# Design review: a minibinder for a GNAT family acetyltransferase

This site asks a binder to satisfy several kinds of chemistry at once. The target, an acetyltransferase of the GNAT family from Eubacteriales, presents loops, helices and strands on which methionine and tryptophan side chains lie among acidic, basic and neutral polar groups. A binder has to cover the greasy surfaces without burying a charge that has no partner.

Every structure and binding outcome described here is a computational prediction, not a measurement.

Target sequence: MYLKELWLCNDNDIYALFQSFPANENGFMNEAKDMPRDIFKQWVQKSEQAAMGIGLPAWKVPQTTYVLFNNDNKAVGVFKLRHYLNENLRNGSGHIGFGIGAAFRRQGYATAGLKLCLEKAKERGIDLAYLSCYKYNTGSLKAMLNCGAYIDHEDEQEYYTRIPLK

Starting design, a 65-residue minibinder: SIAAFEAREKVAVAAEDVEGLKKIFKELEQYLKDNPLSGKEKDRVFSLMSIIILRAGVFEERQRQ

Computed backbone of the complex, before any changes:
Amino acid sequence: MYLKELWLCNDNDIYALFQSFPANENGFMNEAKDMPRDIFKQWVQKSEQAAMGIGLPAWKVPQTTYVLFNNDNKAVGVFKLRHYLNENLRNGSGHIGFGIGAAFRRQGYATAGLKLCLEKAKERGIDLAYLSCYKYNTGSLKAMLNCGAYIDHEDEQEYYTRIPLK
Amino acid sequence: SIAAFEAREKVAVAAEDVEGLKKIFKELEQYLKDNPLSGKEKDRVFSLMSIIILRAGVFEERQRQ
Repeated sequence: MYLKELWLCNDNDIYALFQSFPANENGFMNEAKDMPRDIFKQWVQKSEQAAMGIGLPAWKVPQTTYVLFNNDNKAVGVFKLRHYLNENLRNGSGHIGFGIGAAFRRQGYATAGLKLCLEKAKERGIDLAYLSCYKYNTGSLKAMLNCGAYIDHEDEQEYYTRIPLK
Repeated sequence: SIAAFEAREKVAVAAEDVEGLKKIFKELEQYLKDNPLSGKEKDRVFSLMSIIILRAGVFEERQRQ
């Protein structure tokens, strides 16, 4: 299984995955929900500019969106890697957000994909990966813990986790 | 509420209402200033603002042609 940068994916291979997520599932935001194919294709192509930091609104940092493909070359999940933290990310969602397609859950894809995404983070010089999840989202927390996360702190709704990459 | 903004965005997109989308965007900017939001709530607002920028841009290009 492997990660591929969103802009390198054939949009036909990934459209169904992106439509299978709601717009917001457990804090994982899916901007592509309900996009017509022509808008989706443009959105896929624009993701390279976002990774280069080109044309970003003030509240965004450069971000690489990856698609996780299984050994049958099916798109099964999405992993977002922010290249660095602004104040909102430091105190919130952190470096990495991810979602696994509903049909592909409970097959180890979250853990496997997160390990691959953490290698990408390490290559960028991130020494301590910031993540978070809602407390009720035990699947996401388990994937983080399986990848060496510790709970740094919590509020009423969320765990804020860290994964050392050294 | 953030849900109310999301519902308004869907209606404006269905109507290809560029001016409506621009109005929603400005209201979201003010909403961020006026309200203490959690990290997840901010993500939700920022995601909606990003969708609005994309959709309005597409509709503006079509309307110029």

The binder meets the target mainly through its third helix, which carries every edited position. Each mutant is compared with the parent sequence, meaning the best design up to that point, and the parent changes only when an edit is said to be carried forward.

## The target's loops and strands

The first mutant changes binder Ser50 to Asn. The serine only grazes target Glu31, Trp59 and Lys60. The binder with Asn50 is predicted to be comparable to the parent sequence. The asparagine lies against Trp59 and hydrogen bonds to both it and Glu31, but these bonds may merely replace ones that the same groups would make with water.

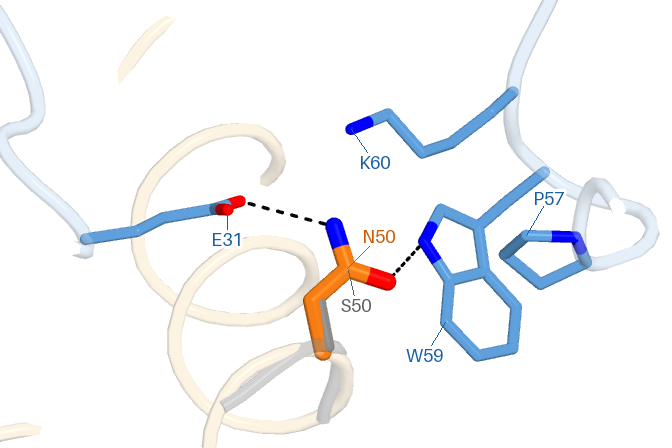
Binder Ser50 to Asn near target Glu31, Trp59 and Lys60, with the old side chain in gray, the new one in orange and target residues in blue. In every panel, a dashed line is a polar contact in that particular model; a bond that most other predictions lack is treated as absent in the text.

The next mutant combines Lys40 to Ile with Asp43 to Asn. Lys40 rests against target Gly27, Tyr134 and Glu158, forming a salt bridge with Glu158 and a hydrogen bond to Ser132, while Asp43 hydrogen bonds to target Ser93. The prediction flags this pair as probably looser than the parent sequence, and it yields no reliable bound structure. Isoleucine cannot supply lysine's polar contacts, which is a plausible cause, although Asp43 loses its charge in the same step.

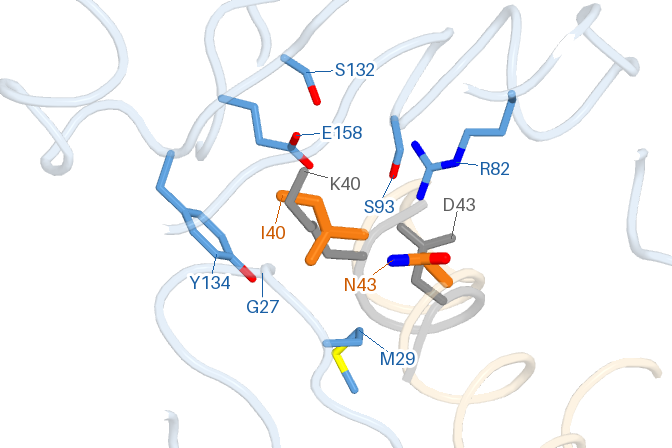
Lys40 to Ile and Asp43 to Asn, with target Gly27, Ser93, Ser132, Tyr134 and Glu158.

Phe46 to Val replaces a ring that sits against target Trp59. This edit is worth a look because it impairs predicted binding. The binder can no longer be placed with confidence. A short, branched valine probably cannot cover the tryptophan's indole ring as phenylalanine does.

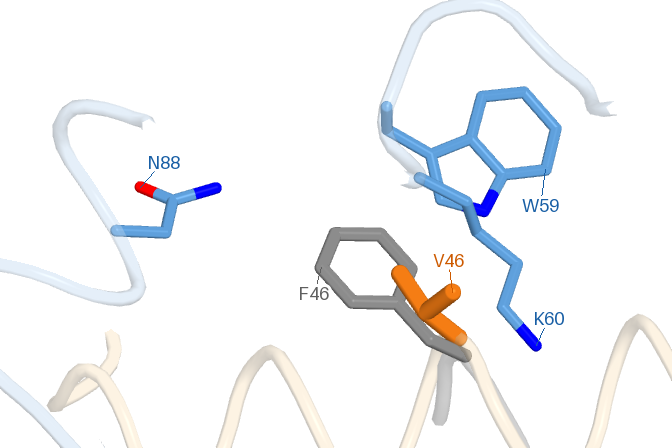
Phe46 to Val, with target Trp59, Lys60 and Asn88.

Ser47 to Tyr enlarges a small residue that touches target Met29. All told, the variant is expected to bind more weakly. The tyrosine spreads over target Met29, Asn30 and Glu31 and hydrogen bonds to the Asn30 backbone, while binder Lys40 loses its bond to target Ser132. The ring may gain its local contacts by shifting the helix out of position.

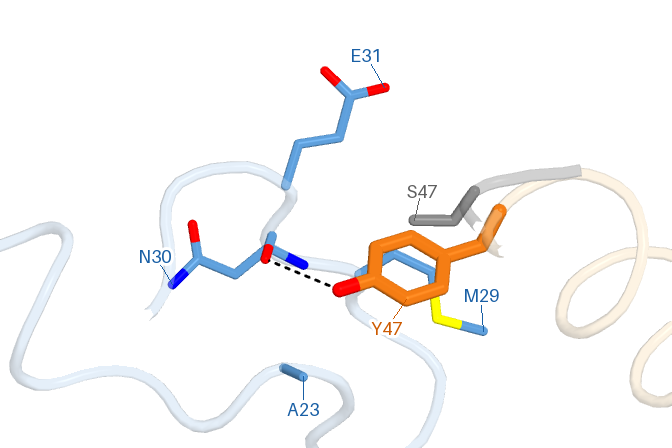
Ser47 to Tyr, with target Met29, Asn30 and Glu31.

Arg44 to Lys keeps the positive charge of another residue that leans on target Met29. The binder with Lys44 comes out as a weaker predicted hit than the parent sequence. Its placement is too uncertain to read contacts from, but arginine's broad, flat guanidinium group may suit the methionine better than lysine's compact amine does.

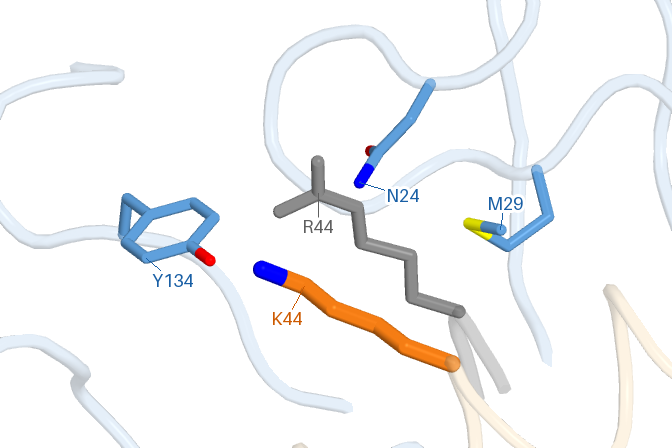
Arg44 to Lys, with target Asn24, Met29 and Tyr134.

## The ends and middle of the contact helix

Lys42 to Arg comes together with Arg55 to Gln. Lys42 hydrogen bonds to target Asn88, and Arg55 skims the target from Lys33 to Pro36 and at Ile39. The pair is flagged as probably indistinguishable from the parent sequence in predicted binding. Arg42 keeps the bond to Asn88, and Gln55 makes no lasting contact. Unless the edits offset each other, neither original side chain seems essential.

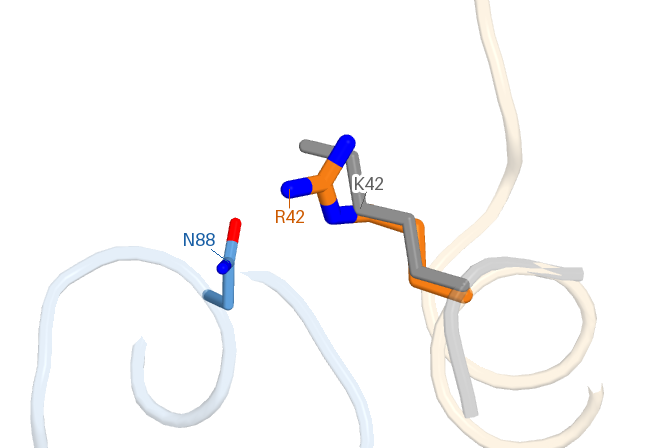
Lys42 to Arg, with target Asn88.

Val58 to Leu lengthens a side chain that meets target Ile39. The point of interest is that modelled binding does not move. Leucine meets the same isoleucine and finds no new partner, so either aliphatic residue appears adequate.

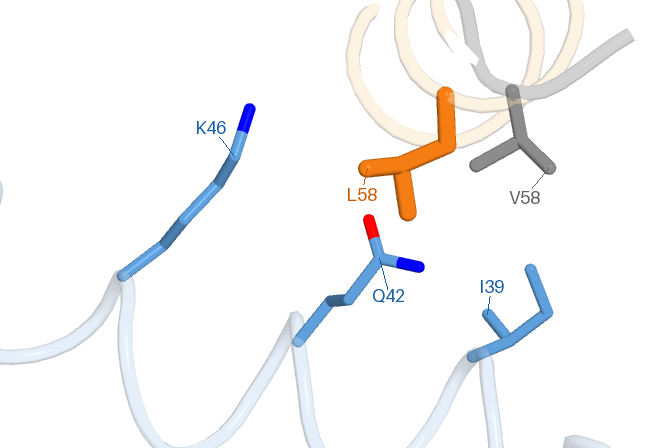
Val58 to Leu, with target Ile39, Gln42 and Lys46.

Asp43 to Phe and Arg44 to Glu alter the neighbors that hydrogen bond to target Ser93 and lie against target Met29, respectively. Overall, this variant is predicted to bind more weakly, and no dependable arrangement of the complex emerges. Phenylalanine cannot replace the hydrogen bond, and glutamate reverses the charge at position 44. Either change could be responsible.

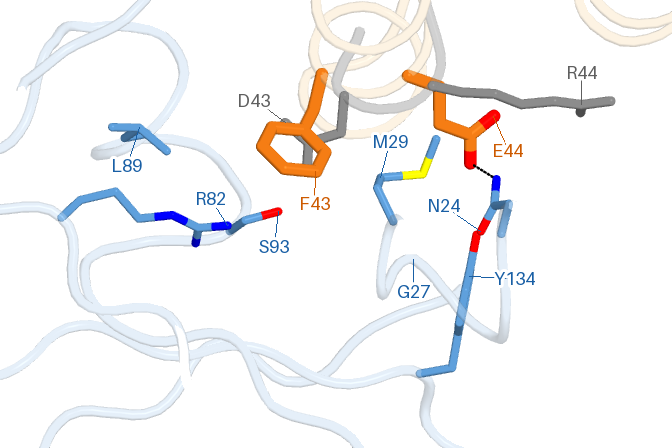
Asp43 to Phe and Arg44 to Glu, with target Met29, Arg82, Ser93 and Tyr134.

Ile51 to Val trims a methyl group from a residue in contact with target Glu31. The binder with Val51 is a stronger predicted hit than the parent sequence, and the edit is carried forward. Valine still touches Glu31, so the contacts do not explain the gain. Slightly less hydrophobic bulk may simply fit better beside a charged loop residue.

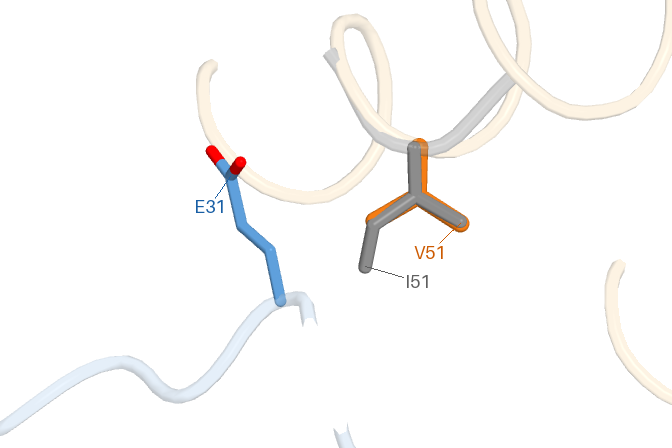
Ile51 to Val, with target Glu31.

Lys42 to Arg now appears alongside Asp43 to Arg. In this parent, Lys42 only brushes target Asn88, while Asp43 retains its hydrogen bond to target Ser93. The prediction flags the mutant as probably far looser, with no trustworthy bound position. Arg42 is tolerated in the earlier pairing, so suspicion falls on Arg43, which puts a long cation in place of a short acid. That edit is not tested alone, however.

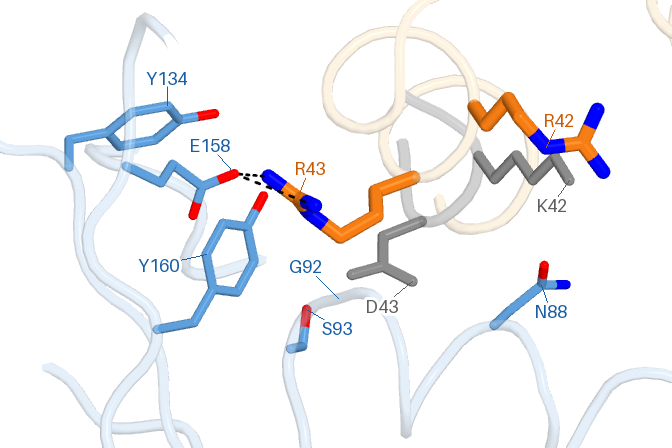
Asp43 to Arg and Lys42 to Arg, with target Asn88, Gly92, Ser93 and Glu158.

## Around target Met35, Ile39 and Glu158

Leu54 to Ile moves the branch point of a side chain that, in this parent, lightly touches target Met35 and Trp43. The edit deserves a look because it severely impairs predicted binding. Ile54 contacts target Glu31 instead, binder Arg55 gains hydrogen bonds to the target backbone at Glu31 and Lys33, and binder Lys40 loses contact with target Gly27. Branching close to the backbone probably makes the helix sit differently, at a cost the new bonds do not repay.

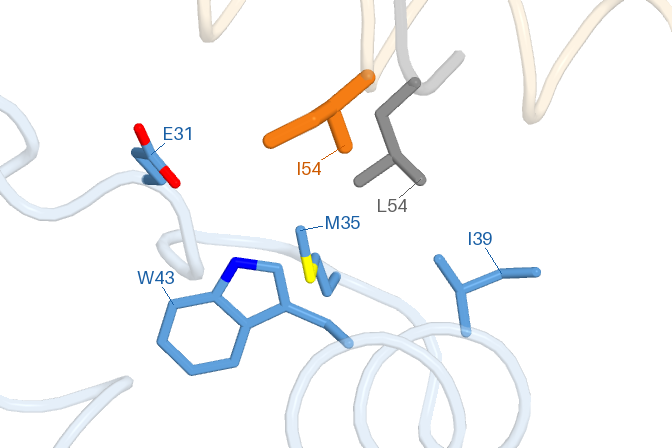
Leu54 to Ile, with target Glu31, Met35, Ile39 and Trp43.

Lys42 to Ser is paired with Ile53 to Glu. The lysine has only a glancing contact with target Asn88, and the isoleucine rests on target Trp59. All told, the variant is predicted to bind more strongly, and both edits are carried forward. Neither new residue holds a steady target contact in this comparison. Binder Leu54, however, now settles against target Ile39 and Trp43, while binder Lys40 gives up a hydrogen bond that it makes to target Ser93 in the parent. Better seating of Leu54 may account for the gain, which cannot be assigned to either edit alone.

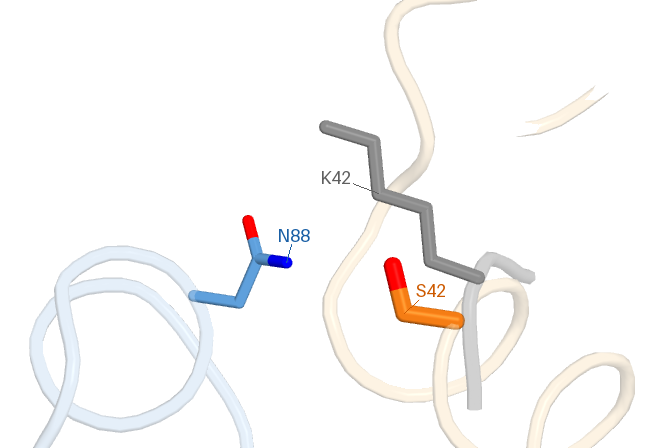
Lys42 to Ser, with target Asn88.

Lys40 to Ala shortens the side chain that reaches target Gly27, Ser132, Tyr134 and Glu158. The binder with Ala40 is a weaker predicted hit than the parent sequence. Alanine keeps only faint contact with Tyr134 and Glu158, and it can form neither the salt bridge nor the hydrogen bond. This isolates the lysine's contribution and suggests that its reach and charge matter, consistent with the earlier Ile40 mutant.

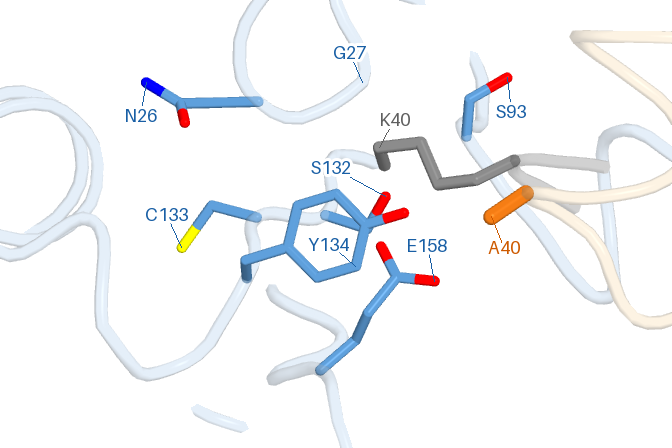
Lys40 to Ala, with target Gly27, Ser132, Tyr134 and Glu158.

Arg55 to Tyr exchanges a residue that now lies against target Ile39. The edit is flagged as probably tighter in the prediction, and it is carried forward. Tyrosine keeps the Ile39 contact and adds target Met35. An aromatic ring likely covers these nonpolar side chains better than a flexible, charged arginine, and the earlier Gln55 offers no such coverage.

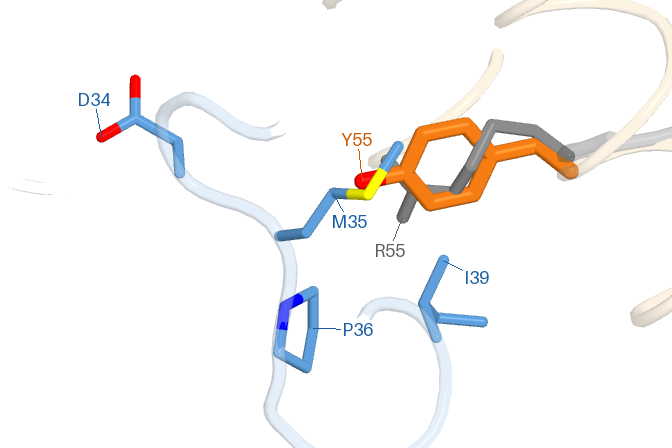
Arg55 to Tyr, with target Asp34, Met35, Pro36 and Ile39.

Ser47 to Phe replaces a serine that, in this parent, touches target Met29 and Glu31 and hydrogen bonds to the latter. It merits attention because it sharply impairs modelled binding. Phenylalanine contacts target Met29, Asn30 and Glu31 but cannot keep the hydrogen bond. Binder Lys40 also loses target Gly27 and Ser132, and binder Leu54 loses target Trp43. As with tyrosine, a ring here seems to act as a wedge, disturbing contacts in both directions along the helix.

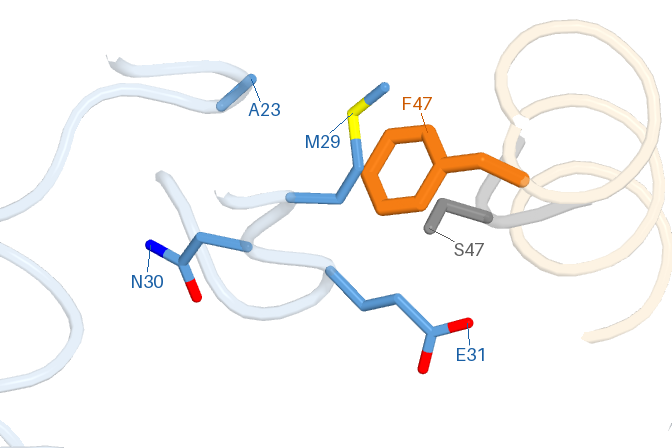
Ser47 to Phe, with target Met29, Asn30 and Glu31.

## The Trp59 face and the Met29 loop

Met49 to Ala cuts back a side chain that lies on target Trp59. On balance, the variant is predicted to bind no differently. Alanine still touches Trp59, binder Leu32 now joins it there, and binder Leu54 adds target Gln42. Meanwhile, binder Ser47 loses its bond to target Glu31, and binder Tyr55 loses target Met35. These gains and losses may roughly cancel.

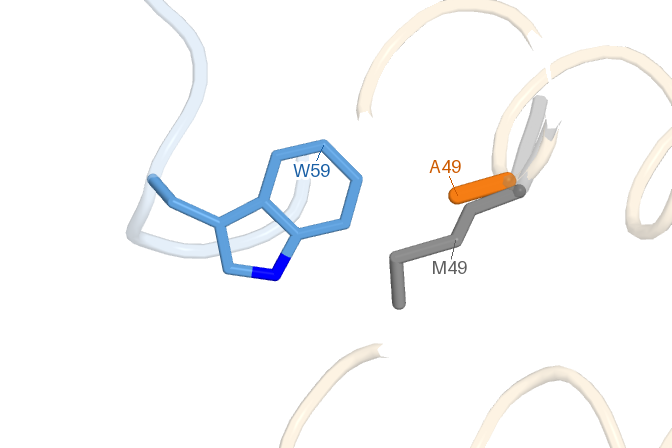
Met49 to Ala, with target Trp59.

Arg44 to Lys is repeated in the current parent sequence, where the arginine still leans on target Met29. The binder with Lys44 is again a weaker predicted hit. This time the lysine can be seen touching Met29, and binder Lys40 gains a hydrogen bond to target Ser93. However, binder Ser47 loses its bond to target Glu31, and binder Tyr55 leaves target Met35. The same outcome in both backgrounds suggests that arginine's shape matters beyond its charge.

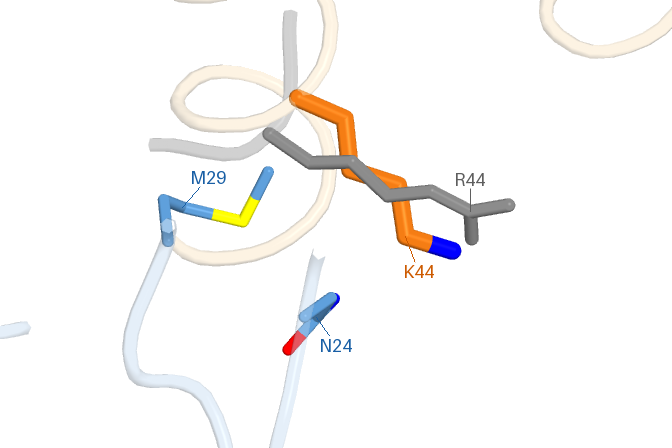
Arg44 to Lys, with target Asn24 and Met29.

Met49 to Ile comes with Leu54 to Trp. The methionine contacts target Trp59, and the leucine nestles among target Met35, Ile39 and Trp43. The prediction flags the pair as probably looser than the parent sequence. Ile49 stays on Trp59, while Trp54 keeps Ile39 and Trp43 but trades Met35 for target Gln42 and Lys46.

Further along, binder Lys40 exchanges its salt bridge with target Glu158 for backbone-mediated hydrogen bonds to Ser132 and Glu158. Binder Asp43 gains a salt bridge with target Arg82, and binder Ser47 no longer rests against target Glu31. The bulky indole may displace the helix, though a contribution from Ile49 cannot be excluded.

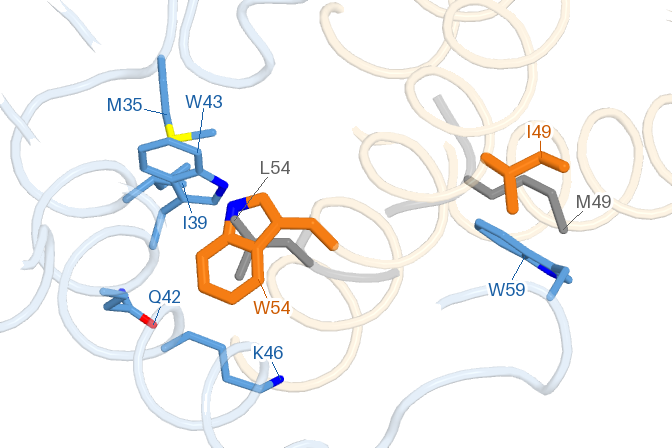
Leu54 to Trp and Met49 to Ile, with target Met35, Ile39, Gln42, Trp43, Lys46 and Trp59.

Ser47 to Asp puts a charge on the residue that touches target Met29 and hydrogen bonds to target Glu31. The edit is instructive because it greatly impairs predicted binding. Aspartate forms a salt bridge with target Lys60 but also presses against the like-charged Glu31, and binder Leu54 and Tyr55 both lose target Met35. Repulsion probably outweighs the new ion pair. Together with the aromatic mutants, this points to a position that needs to be both small and uncharged.

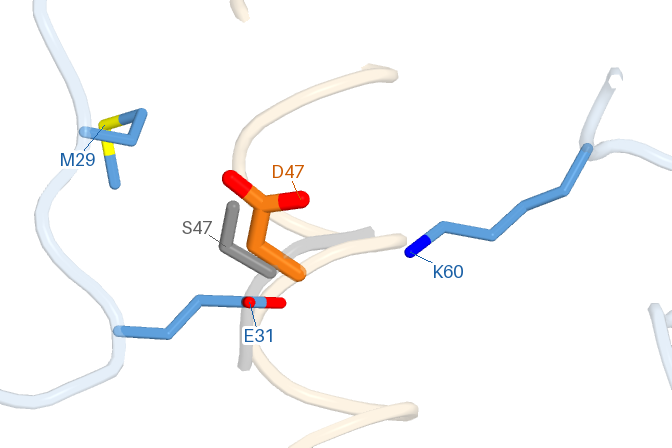
Ser47 to Asp, with target Met29, Glu31 and Lys60.

## What this target wants from a binder

The best design overall carries Lys42 to Ser, Ile51 to Val, Ile53 to Glu and Arg55 to Tyr. It is predicted to bind far better than the starting design, with a confidently modelled interface.

Final sequence: SIAAFEAREKVAVAAEDVEGLKKIFKELEQYLKDNPLSGKESDRVFSLMSVIELYAGVFEERQRQ

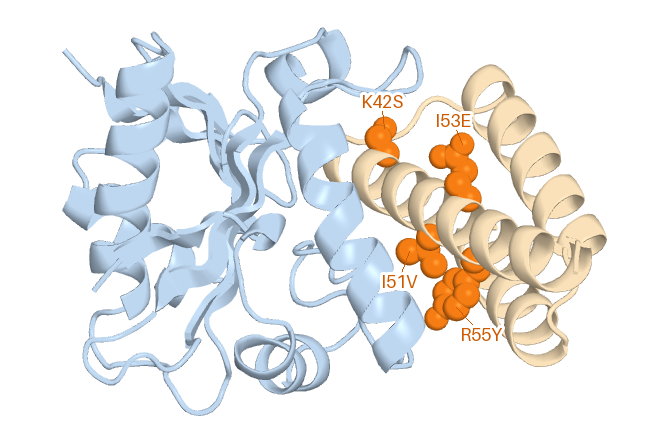
The whole final complex, with the target in pale blue, the binder in pale orange and the side chains that differ from the start as orange spheres.

At the start of the contact helix, the predictions favor Lys40 reaching target Ser132 and Glu158, and arginine over lysine at position 44 against target Met29. Asp43, bonded to target Ser93, is prudent to keep: every mutant that replaces it fares worse, although each also carries another edit.

In the middle, they favor the Phe46 ring on target Trp59, a small neutral hydrogen bonder such as serine at position 47, and valine over isoleucine at position 51 beside target Glu31. Toward the far end, they favor nonpolar coverage, with Leu54 among target Met35, Ile39 and Trp43, and Tyr55 over Met35 and Ile39.

Binder positions 42, 49, 50 and 58 appear more forgiving, and position 53 need not be hydrophobic. The final model also shows binder Ser42 and Ser50 hydrogen bonding to target Asn88 and Lys60, respectively, and an untested salt bridge from binder Arg62 to target Asp38.

The predictions argue against shortening Lys40 or Phe46, against rings or acids at position 47, and against isoleucine, and possibly tryptophan, at position 54. They favor side chains that let both ends of the helix stay seated over those that add local contacts at the expense of distant ones.